The surface that this antibody Fv covered was made of two short helices and the loops that followed them, mixing exposed hydrophobic side chains with lysines and accessible backbone. It belonged to a NifB/NifX family molybdenum-iron cluster-binding protein from Chromatiaceae.

The target sequence was: MKVAIATNDGLTIDTHFGHAREFWVYDLSGETTTFLERRGIEQYCVAGQSMKSALGGILNALADCQAVLVAMIGEPPRAKLAAMGVRAVSDYANEPIEVALHDYARRQACD

The starting Fv was: VH: EVQLVQSGGDLVQPGGSLRLSCAVSGFTISSYRMTWVRQAPGRGLEWVSLIGLDGRAEYADSVKGRFTISRDNSKNTLYLQMNSLRVEDTAVYYCARLLVPSIGEVYFDYWGQGTLVTVSS VL: DIQMTQSPSALSASVGDRVTITCQASQDVDIFVNWYQQKPGKAPKLLIYDADDLQTGVPSRFSGGGSGTDFTFTISSLQPEDIATYYCHQNFALPQTFGQGTKVELK

Co-folded model of the target and the binder:
Amino acid sequence: MKVAIATNDGLTIDTHFGHAREFWVYDLSGETTTFLERRGIEQYCVAGQSMKSALGGILNALADCQAVLVAMIGEPPRAKLAAMGVRAVSDYANEPIEVALHDYARRQACD
Amino acid sequence: EVQLVQSGGDLVQPGGSLRLSCAVSGFTISSYRMTWVRQAPGRGLEWVSLIGLDGRAEYADSVKGRFTISRDNSKNTLYLQMNSLRVEDTAVYYCARLLVPSIGEVYFDYWGQGTLVTVSS
Amino acid sequence: DIQMTQSPSALSASVGDRVTITCQASQDVDIFVNWYQQKPGKAPKLLIYDADDLQTGVPSRFSGGGSGTDFTFTISSLQPEDIATYYCHQNFALPQTFGQGTKVELK
């Protein structure tokens, strides 16, 4: 299962959802977390879609992710993510990515 | 070709239980978010539930605590377990793939054929 | 909950007529409004997503528009096969909600 991280420095979850220009995507396989790729939101813009909504490229980049970890997210984008079945997680603001993913994966295993 | 084939509709009494099935072919059910939508006779459409990629579920307030959405990935099948049924639950129930973008693909929307659930004393 | 209010609830038109249906959301839903066509005994069929994007295989006589709270759906030249009920739908926030429907009939 895939989880997206909003990060500028590639080290911490330092980026607000609305300011993200890319996401770092990880795979969660039980106890292990594996870095997969960096997704620049521009590579996920559908022709004719990218100028209609500030969310367009971001939502396309998150389509196959179960969750997105961000430093902060407003209520409107959180609601849209929930409507499309993507969990927005802001509990790990400014924490190291690997620490946050380990804790997130552990909590998912208990659910 | 994509197909969503539904089954499990029946006539039940108030307070009864029923399990709806939605067998999917043409895509892997665990790779997409799935939803249930219902339509009471002569009425409009009402969203009922969705299941996310991680298997977490969301429900309309009218069914929360009574209905459970689930999937069996080995059978590529979506389920709706309906308990404590009420007369107002009488509807045609549709399973559908939730309309969201997929990476590198145009948006798709696929619906099952619908199955009637009648709750009547 | 976000209410979606469609107008009109029913209409009659002739082949070749321009048909316009409106949908008003009770709060801002950005562009996240979809339009479905439903014929008797059939599942709904998506025509327009994200306000104005045409689904693959849908004829170009169908179009949509709007953002925020006010949305429109247009059939530029009504055909006999377009006789159906049309629903707007918001997928901006849970619970997802639909308009009450607009039944389109031939004169």

Nothing here was measured; all structures and binding effects were computational predictions. Numbering ran sequentially along each chain, and residues without a heavy-chain or light-chain label are the target's.

The first mutant, heavy-chain L50A with light-chain F92Q, was predicted to be a much weaker binder than the start, our initial working design. Heavy-chain Leu50 had only grazed Ala82, Ala83 and Gly85, while light-chain Phe92 had rested against Pro76 and Lys80. Both substitutions removed hydrophobic surface, but no reliable pose emerged to show which mattered.

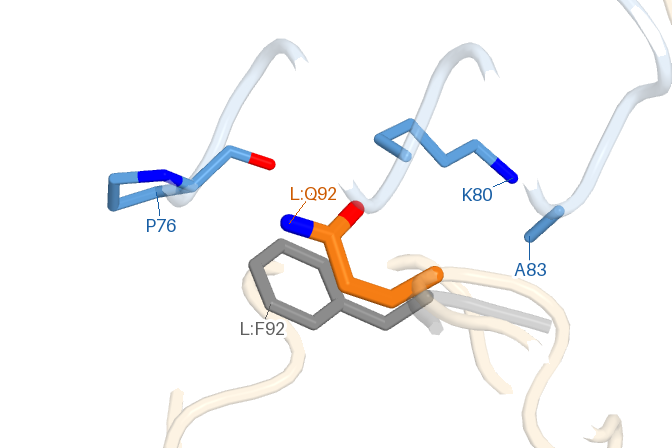
Light-chain F92Q overlaid on the earlier pose near Pro76, Lys80 and Ala83, with the old side chain gray, the new one orange and target residues blue. Here and below, any dashes link polar atoms that lie close in one sampled model; some don't hold up in repeat predictions, and the text doesn't count them.

Carrying heavy-chain L53R, the Fv was expected to bind far worse. The leucine had lain against Asp64. Arginine might have paired with that acid, but the mutant found no dependable pose, suggesting that fit mattered more than charge.

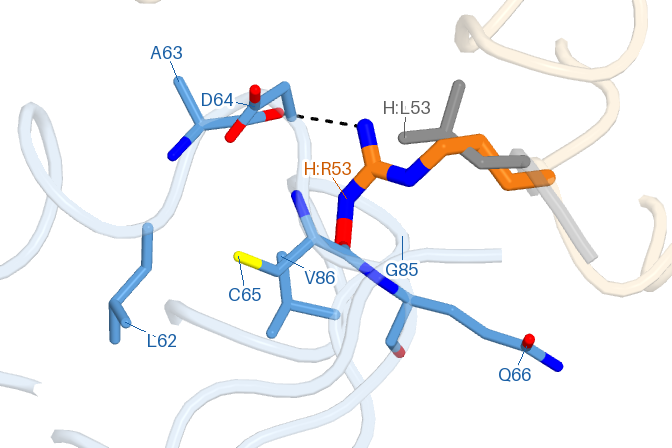
Heavy-chain L53R beside Asp64, Cys65 and Gln66.

Modelled binding was severely impaired by heavy-chain R33I, D54N and I103D with light-chain Q96F. The pose became uncertain. Heavy-chain Arg33 had hydrogen-bonded to the backbone of Ala63, Cys65, Met84 and Gly85, bridging the ends of both helices. An isoleucine side chain cannot do that, making it a plausible but unproven culprit.

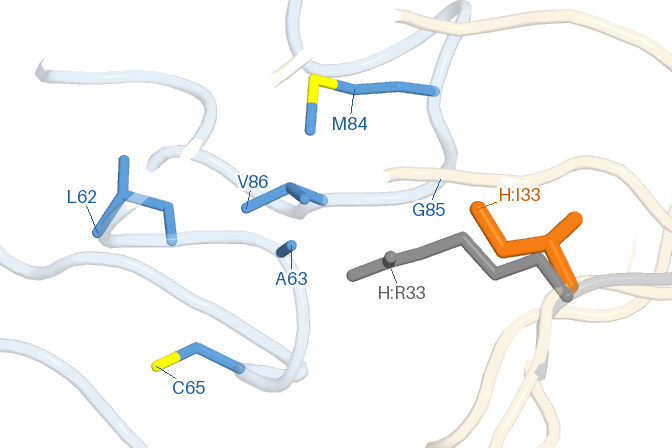
Heavy-chain R33I overlaid on the earlier pose near Ala63, Cys65, Met84 and Gly85.

Heavy-chain Y107M with light-chain D30T, D50E and D53E sharply reduced predicted affinity. Those light-chain aspartates had made polar contacts with Ser53, Gln49 and Lys52. Glutamate keeps the charge but reaches farther, perhaps disturbing that network, though the mutant could not be placed reliably.

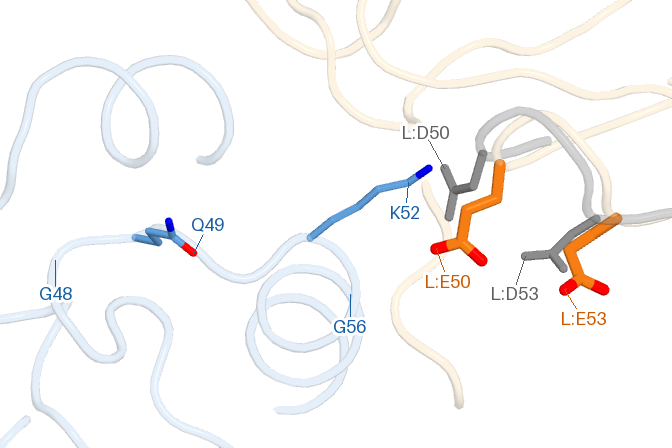
Light-chain D53E and D50E around Gln49 and Lys52.

Heavy-chain V100F and P101L with light-chain D52E and F92D seemed to hurt computed binding badly, and left the pose unresolved. Heavy-chain Val100 had touched Met84, where a ring may have been too bulky, and light-chain position 92 traded its aromatic contact with Pro76 and Lys80 for a charge.

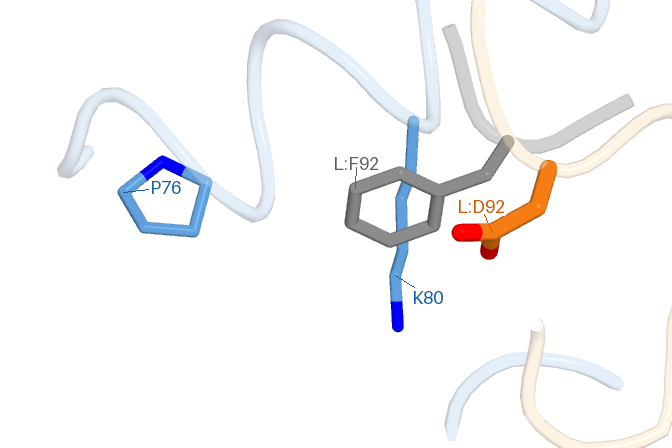
Light-chain F92D next to Pro76 and Lys80.

The mutant combining heavy-chain R56K and Y107N with light-chain N91W and A93F was a far weaker predicted binder, with no trustworthy pose. Heavy-chain Arg56 had engaged Gln108 and Asp111, which lysine might bridge less well. Tryptophan could also have crowded the spot where light-chain Asn91 bonded to Lys80.

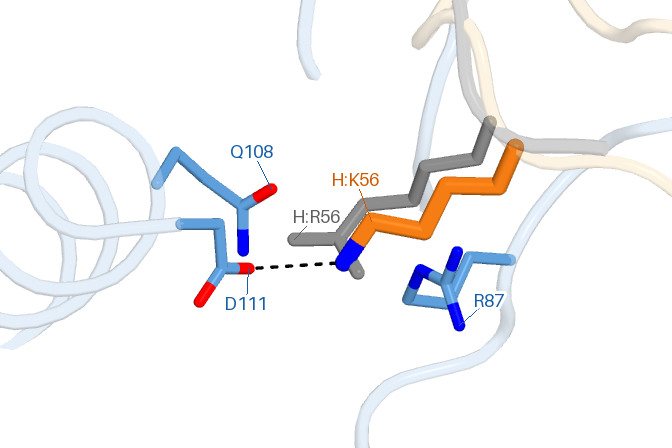
Heavy-chain R56K near Arg87, Gln108 and Asp111.

With light-chain F92I alone, the Fv was predicted to bind worse, and its pose was uncertain. Isoleucine is still hydrophobic, so the flat ring itself probably suited Pro76 and the aliphatic stretch of Lys80.

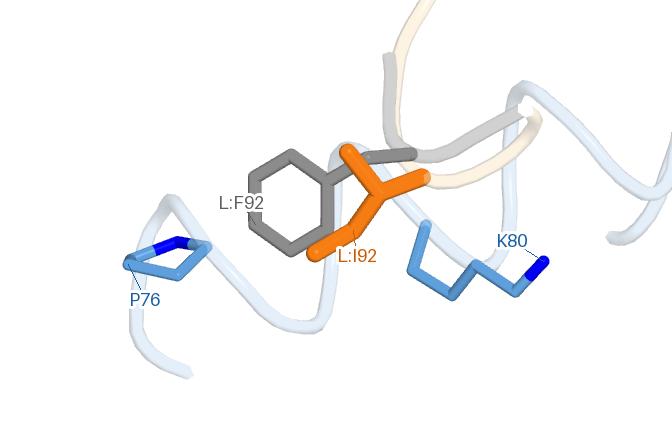
Light-chain F92I alongside Pro76 and Lys80.

Computed binding was greatly improved by heavy-chain S102T with light-chain F32W. The threonine, like the serine, only brushed Ala63. The tryptophan kept the phenylalanine's contacts with Leu59 and Lys80 and exchanged Leu55 for Gln49, while light-chain Gln96 gained a hydrogen bond to the Ala83 backbone. The larger ring may have seated the Fv better, though neither substitution was tested alone. This became the working design.

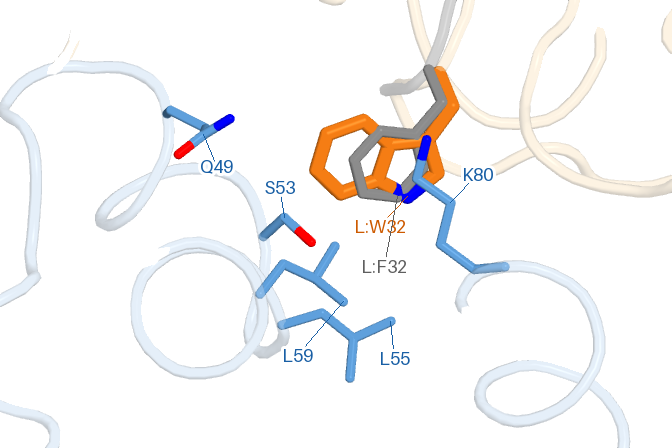
Light-chain F32W among Gln49, Leu55, Leu59 and Lys80.

The heavy-chain V100I substitution strongly reduced predicted affinity relative to that new design. Isoleucine kept Met84 and added Ala63, but other residues in its loop lost contact with Asn60, Asp64 and Gln49. The extra methylene may have shifted the loop in this setting.

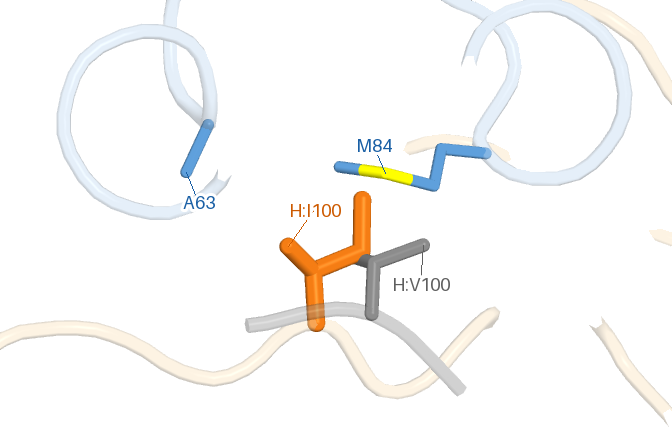
Heavy-chain V100I by Ala63 and Met84.

Heavy-chain E58D and V100I with light-chain D53N and F92W seemed to help modelled binding. Heavy-chain Asp58 formed a salt bridge with Arg87, which the glutamate had not steadily reached, and heavy-chain Ile100 now touched Leu59 as well as Ala63 and Met84. Light-chain Trp92 preserved the aromatic contacts, while light-chain Asn53 gave up a salt bridge to Lys52. No single substitution could take the credit, but the effect of V100I apparently depended on its company. All four entered the working design.

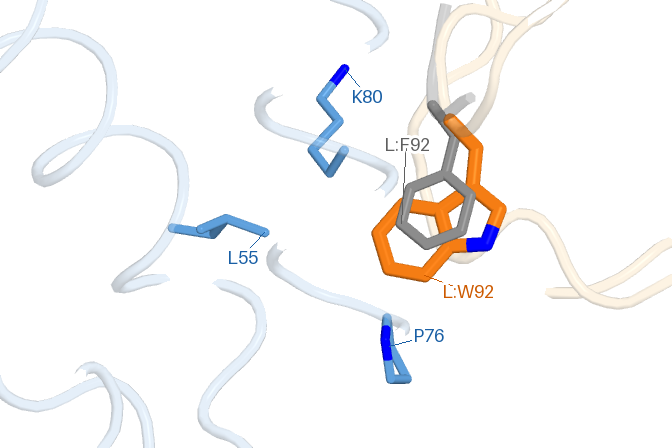
Light-chain F92W near Leu55, Pro76 and Lys80.

As a variant of that design, heavy-chain I103P was a stronger predicted binder. The isoleucine had scarcely reached Asn60; proline settled against it, and heavy-chain Thr102 gained a hydrogen bond to the same residue. Proline restricts the backbone and may have held the loop in a suitable shape. It joined the working design.

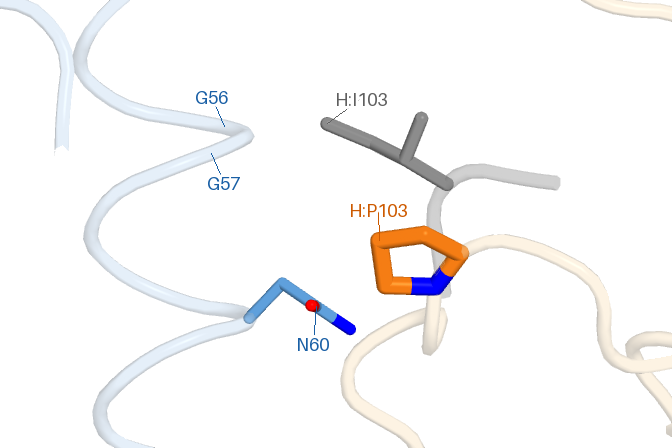
Heavy-chain I103P beside Gly56, Gly57 and Asn60.

Carrying heavy-chain L98F and light-chain D30R, the Fv was expected to bind much worse than the working design. The phenylalanine still met Met84, but the arginine replaced a salt bridge to Lys52 with a like charge, and heavy-chain Thr102 lost its bond to Asn60. Either repulsion or added bulk could have contributed.

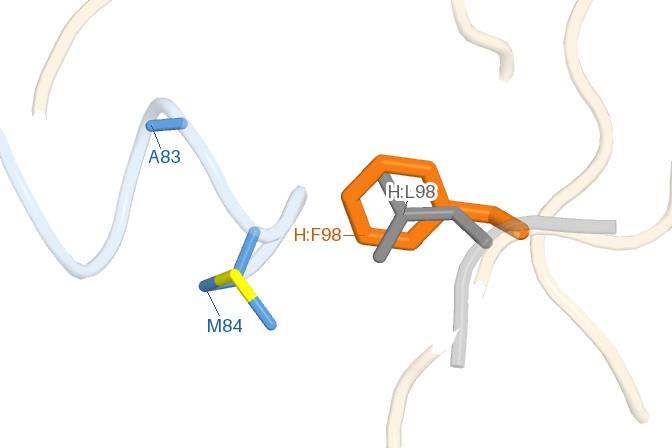
Heavy-chain L98F next to Ala83 and Met84.

Predicted binding was heavily impaired in the heavy-chain L53E and P103Y mutant, which had no convincing pose. Glutamate put an acid where leucine had lain against Asp64 and Gln66, and tyrosine replaced the compact proline at Asn60. Both were plausible liabilities.

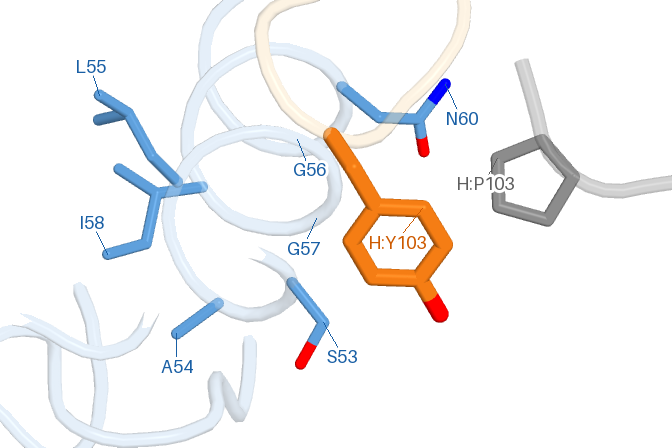
Heavy-chain P103Y overlaid on the earlier pose near Gly56, Gly57 and Asn60.

Heavy-chain D54N, I100E, T102D and P103D greatly reduced computed affinity, leaving the pose in doubt. They crowded acids into the loop that had covered Leu59, Asn60, Ala63 and Met84, a largely nonpolar patch where burying charge would probably be costly.

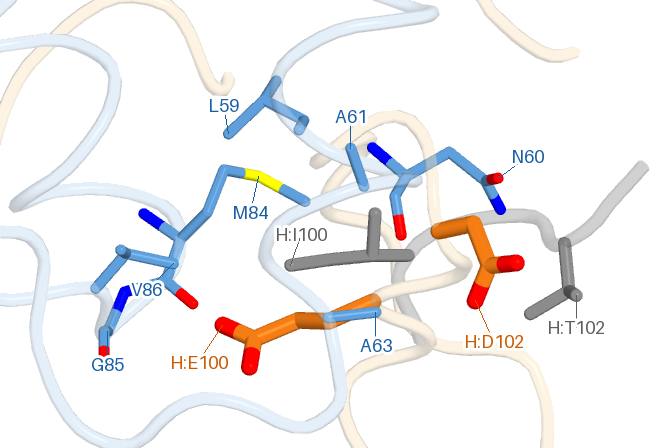
Heavy-chain I100E and T102D overlaid on the earlier pose near Leu59, Asn60, Ala63 and Met84.

Heavy-chain R33D, L99Y and T102E with light-chain W32L seemed very harmful to predicted binding. Aspartate could not replace the arginine's hydrogen-bond donors, and leucine offered Leu55 and Lys80 less surface than tryptophan had. Without a reliable pose, these remained inferences.

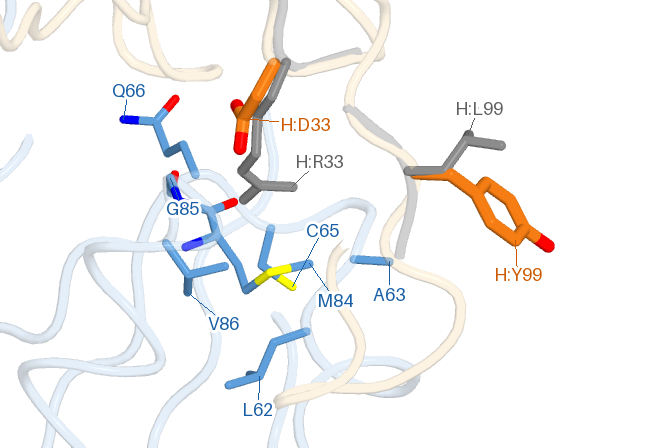
Heavy-chain R33D and L99Y overlaid on the earlier pose near Ala63, Cys65, Met84 and Gly85.

The heavy-chain L53N mutant was a far weaker predicted binder than the working design. Asparagine only skimmed Asp64 and Gln66, where leucine had sat closely, and heavy-chain Ile100 and Pro101 lost contacts with Leu59 and Asn60. Together with L53R, this suggested that a polar neighborhood could still favor a nonpolar side chain.

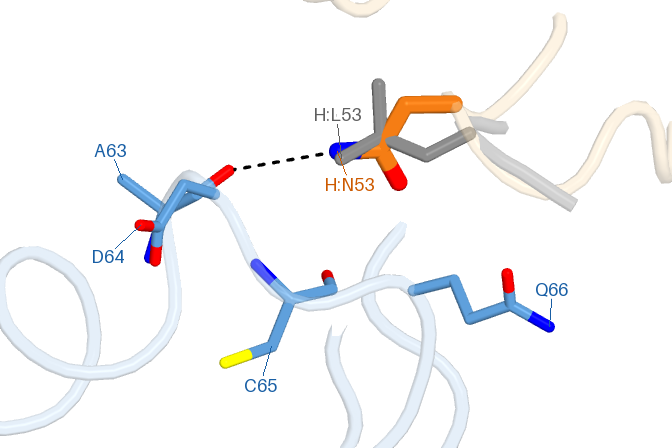
Heavy-chain L53N beside Ala63, Asp64, Cys65 and Gln66.

The best design overall carried heavy-chain E58D, V100I, S102T and I103P with light-chain F32W, D53N and F92W. It had a confidently modelled interface and was predicted to bind far better than the start.

Its sequence was: VH: EVQLVQSGGDLVQPGGSLRLSCAVSGFTISSYRMTWVRQAPGRGLEWVSLIGLDGRADYADSVKGRFTISRDNSKNTLYLQMNSLRVEDTAVYYCARLLIPTPGEVYFDYWGQGTLVTVSS VL: DIQMTQSPSALSASVGDRVTITCQASQDVDIWVNWYQQKPGKAPKLLIYDADNLQTGVPSRFSGGGSGTDFTFTISSLQPEDIATYYCHQNWALPQTFGQGTKVELK

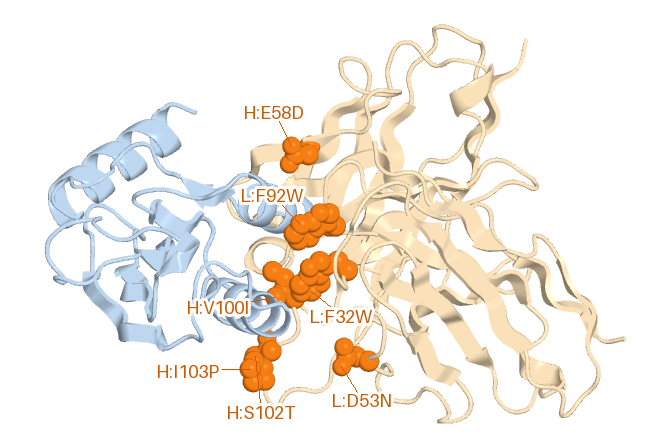
The final complex, with the target pale blue, the Fv pale orange and side chains that differ from the start as orange spheres.

So what did this target want? The predictions favored aromatic rings at light-chain positions 32 and 92, around Leu55, Pro76 and Lys80. They favored aliphatic heavy-chain residues at 98 and 100 over Met84, and threonine and proline at 102 and 103 against Asn60. The best model also retained heavy-chain Arg33 bonded to exposed backbone, heavy-chain Leu53 against Asp64 and Gln66, heavy-chain Arg56 paired with Asp111, and light-chain Asp30 paired with Lys52.

The clearest things to avoid were polar or charged replacements for heavy-chain Leu53 and loss of the ring at light-chain 92. Removing heavy-chain Arg33, adding acids over the nonpolar patch and facing Lys52 with a positive charge also looked unfavorable, though each was tried only alongside other substitutions.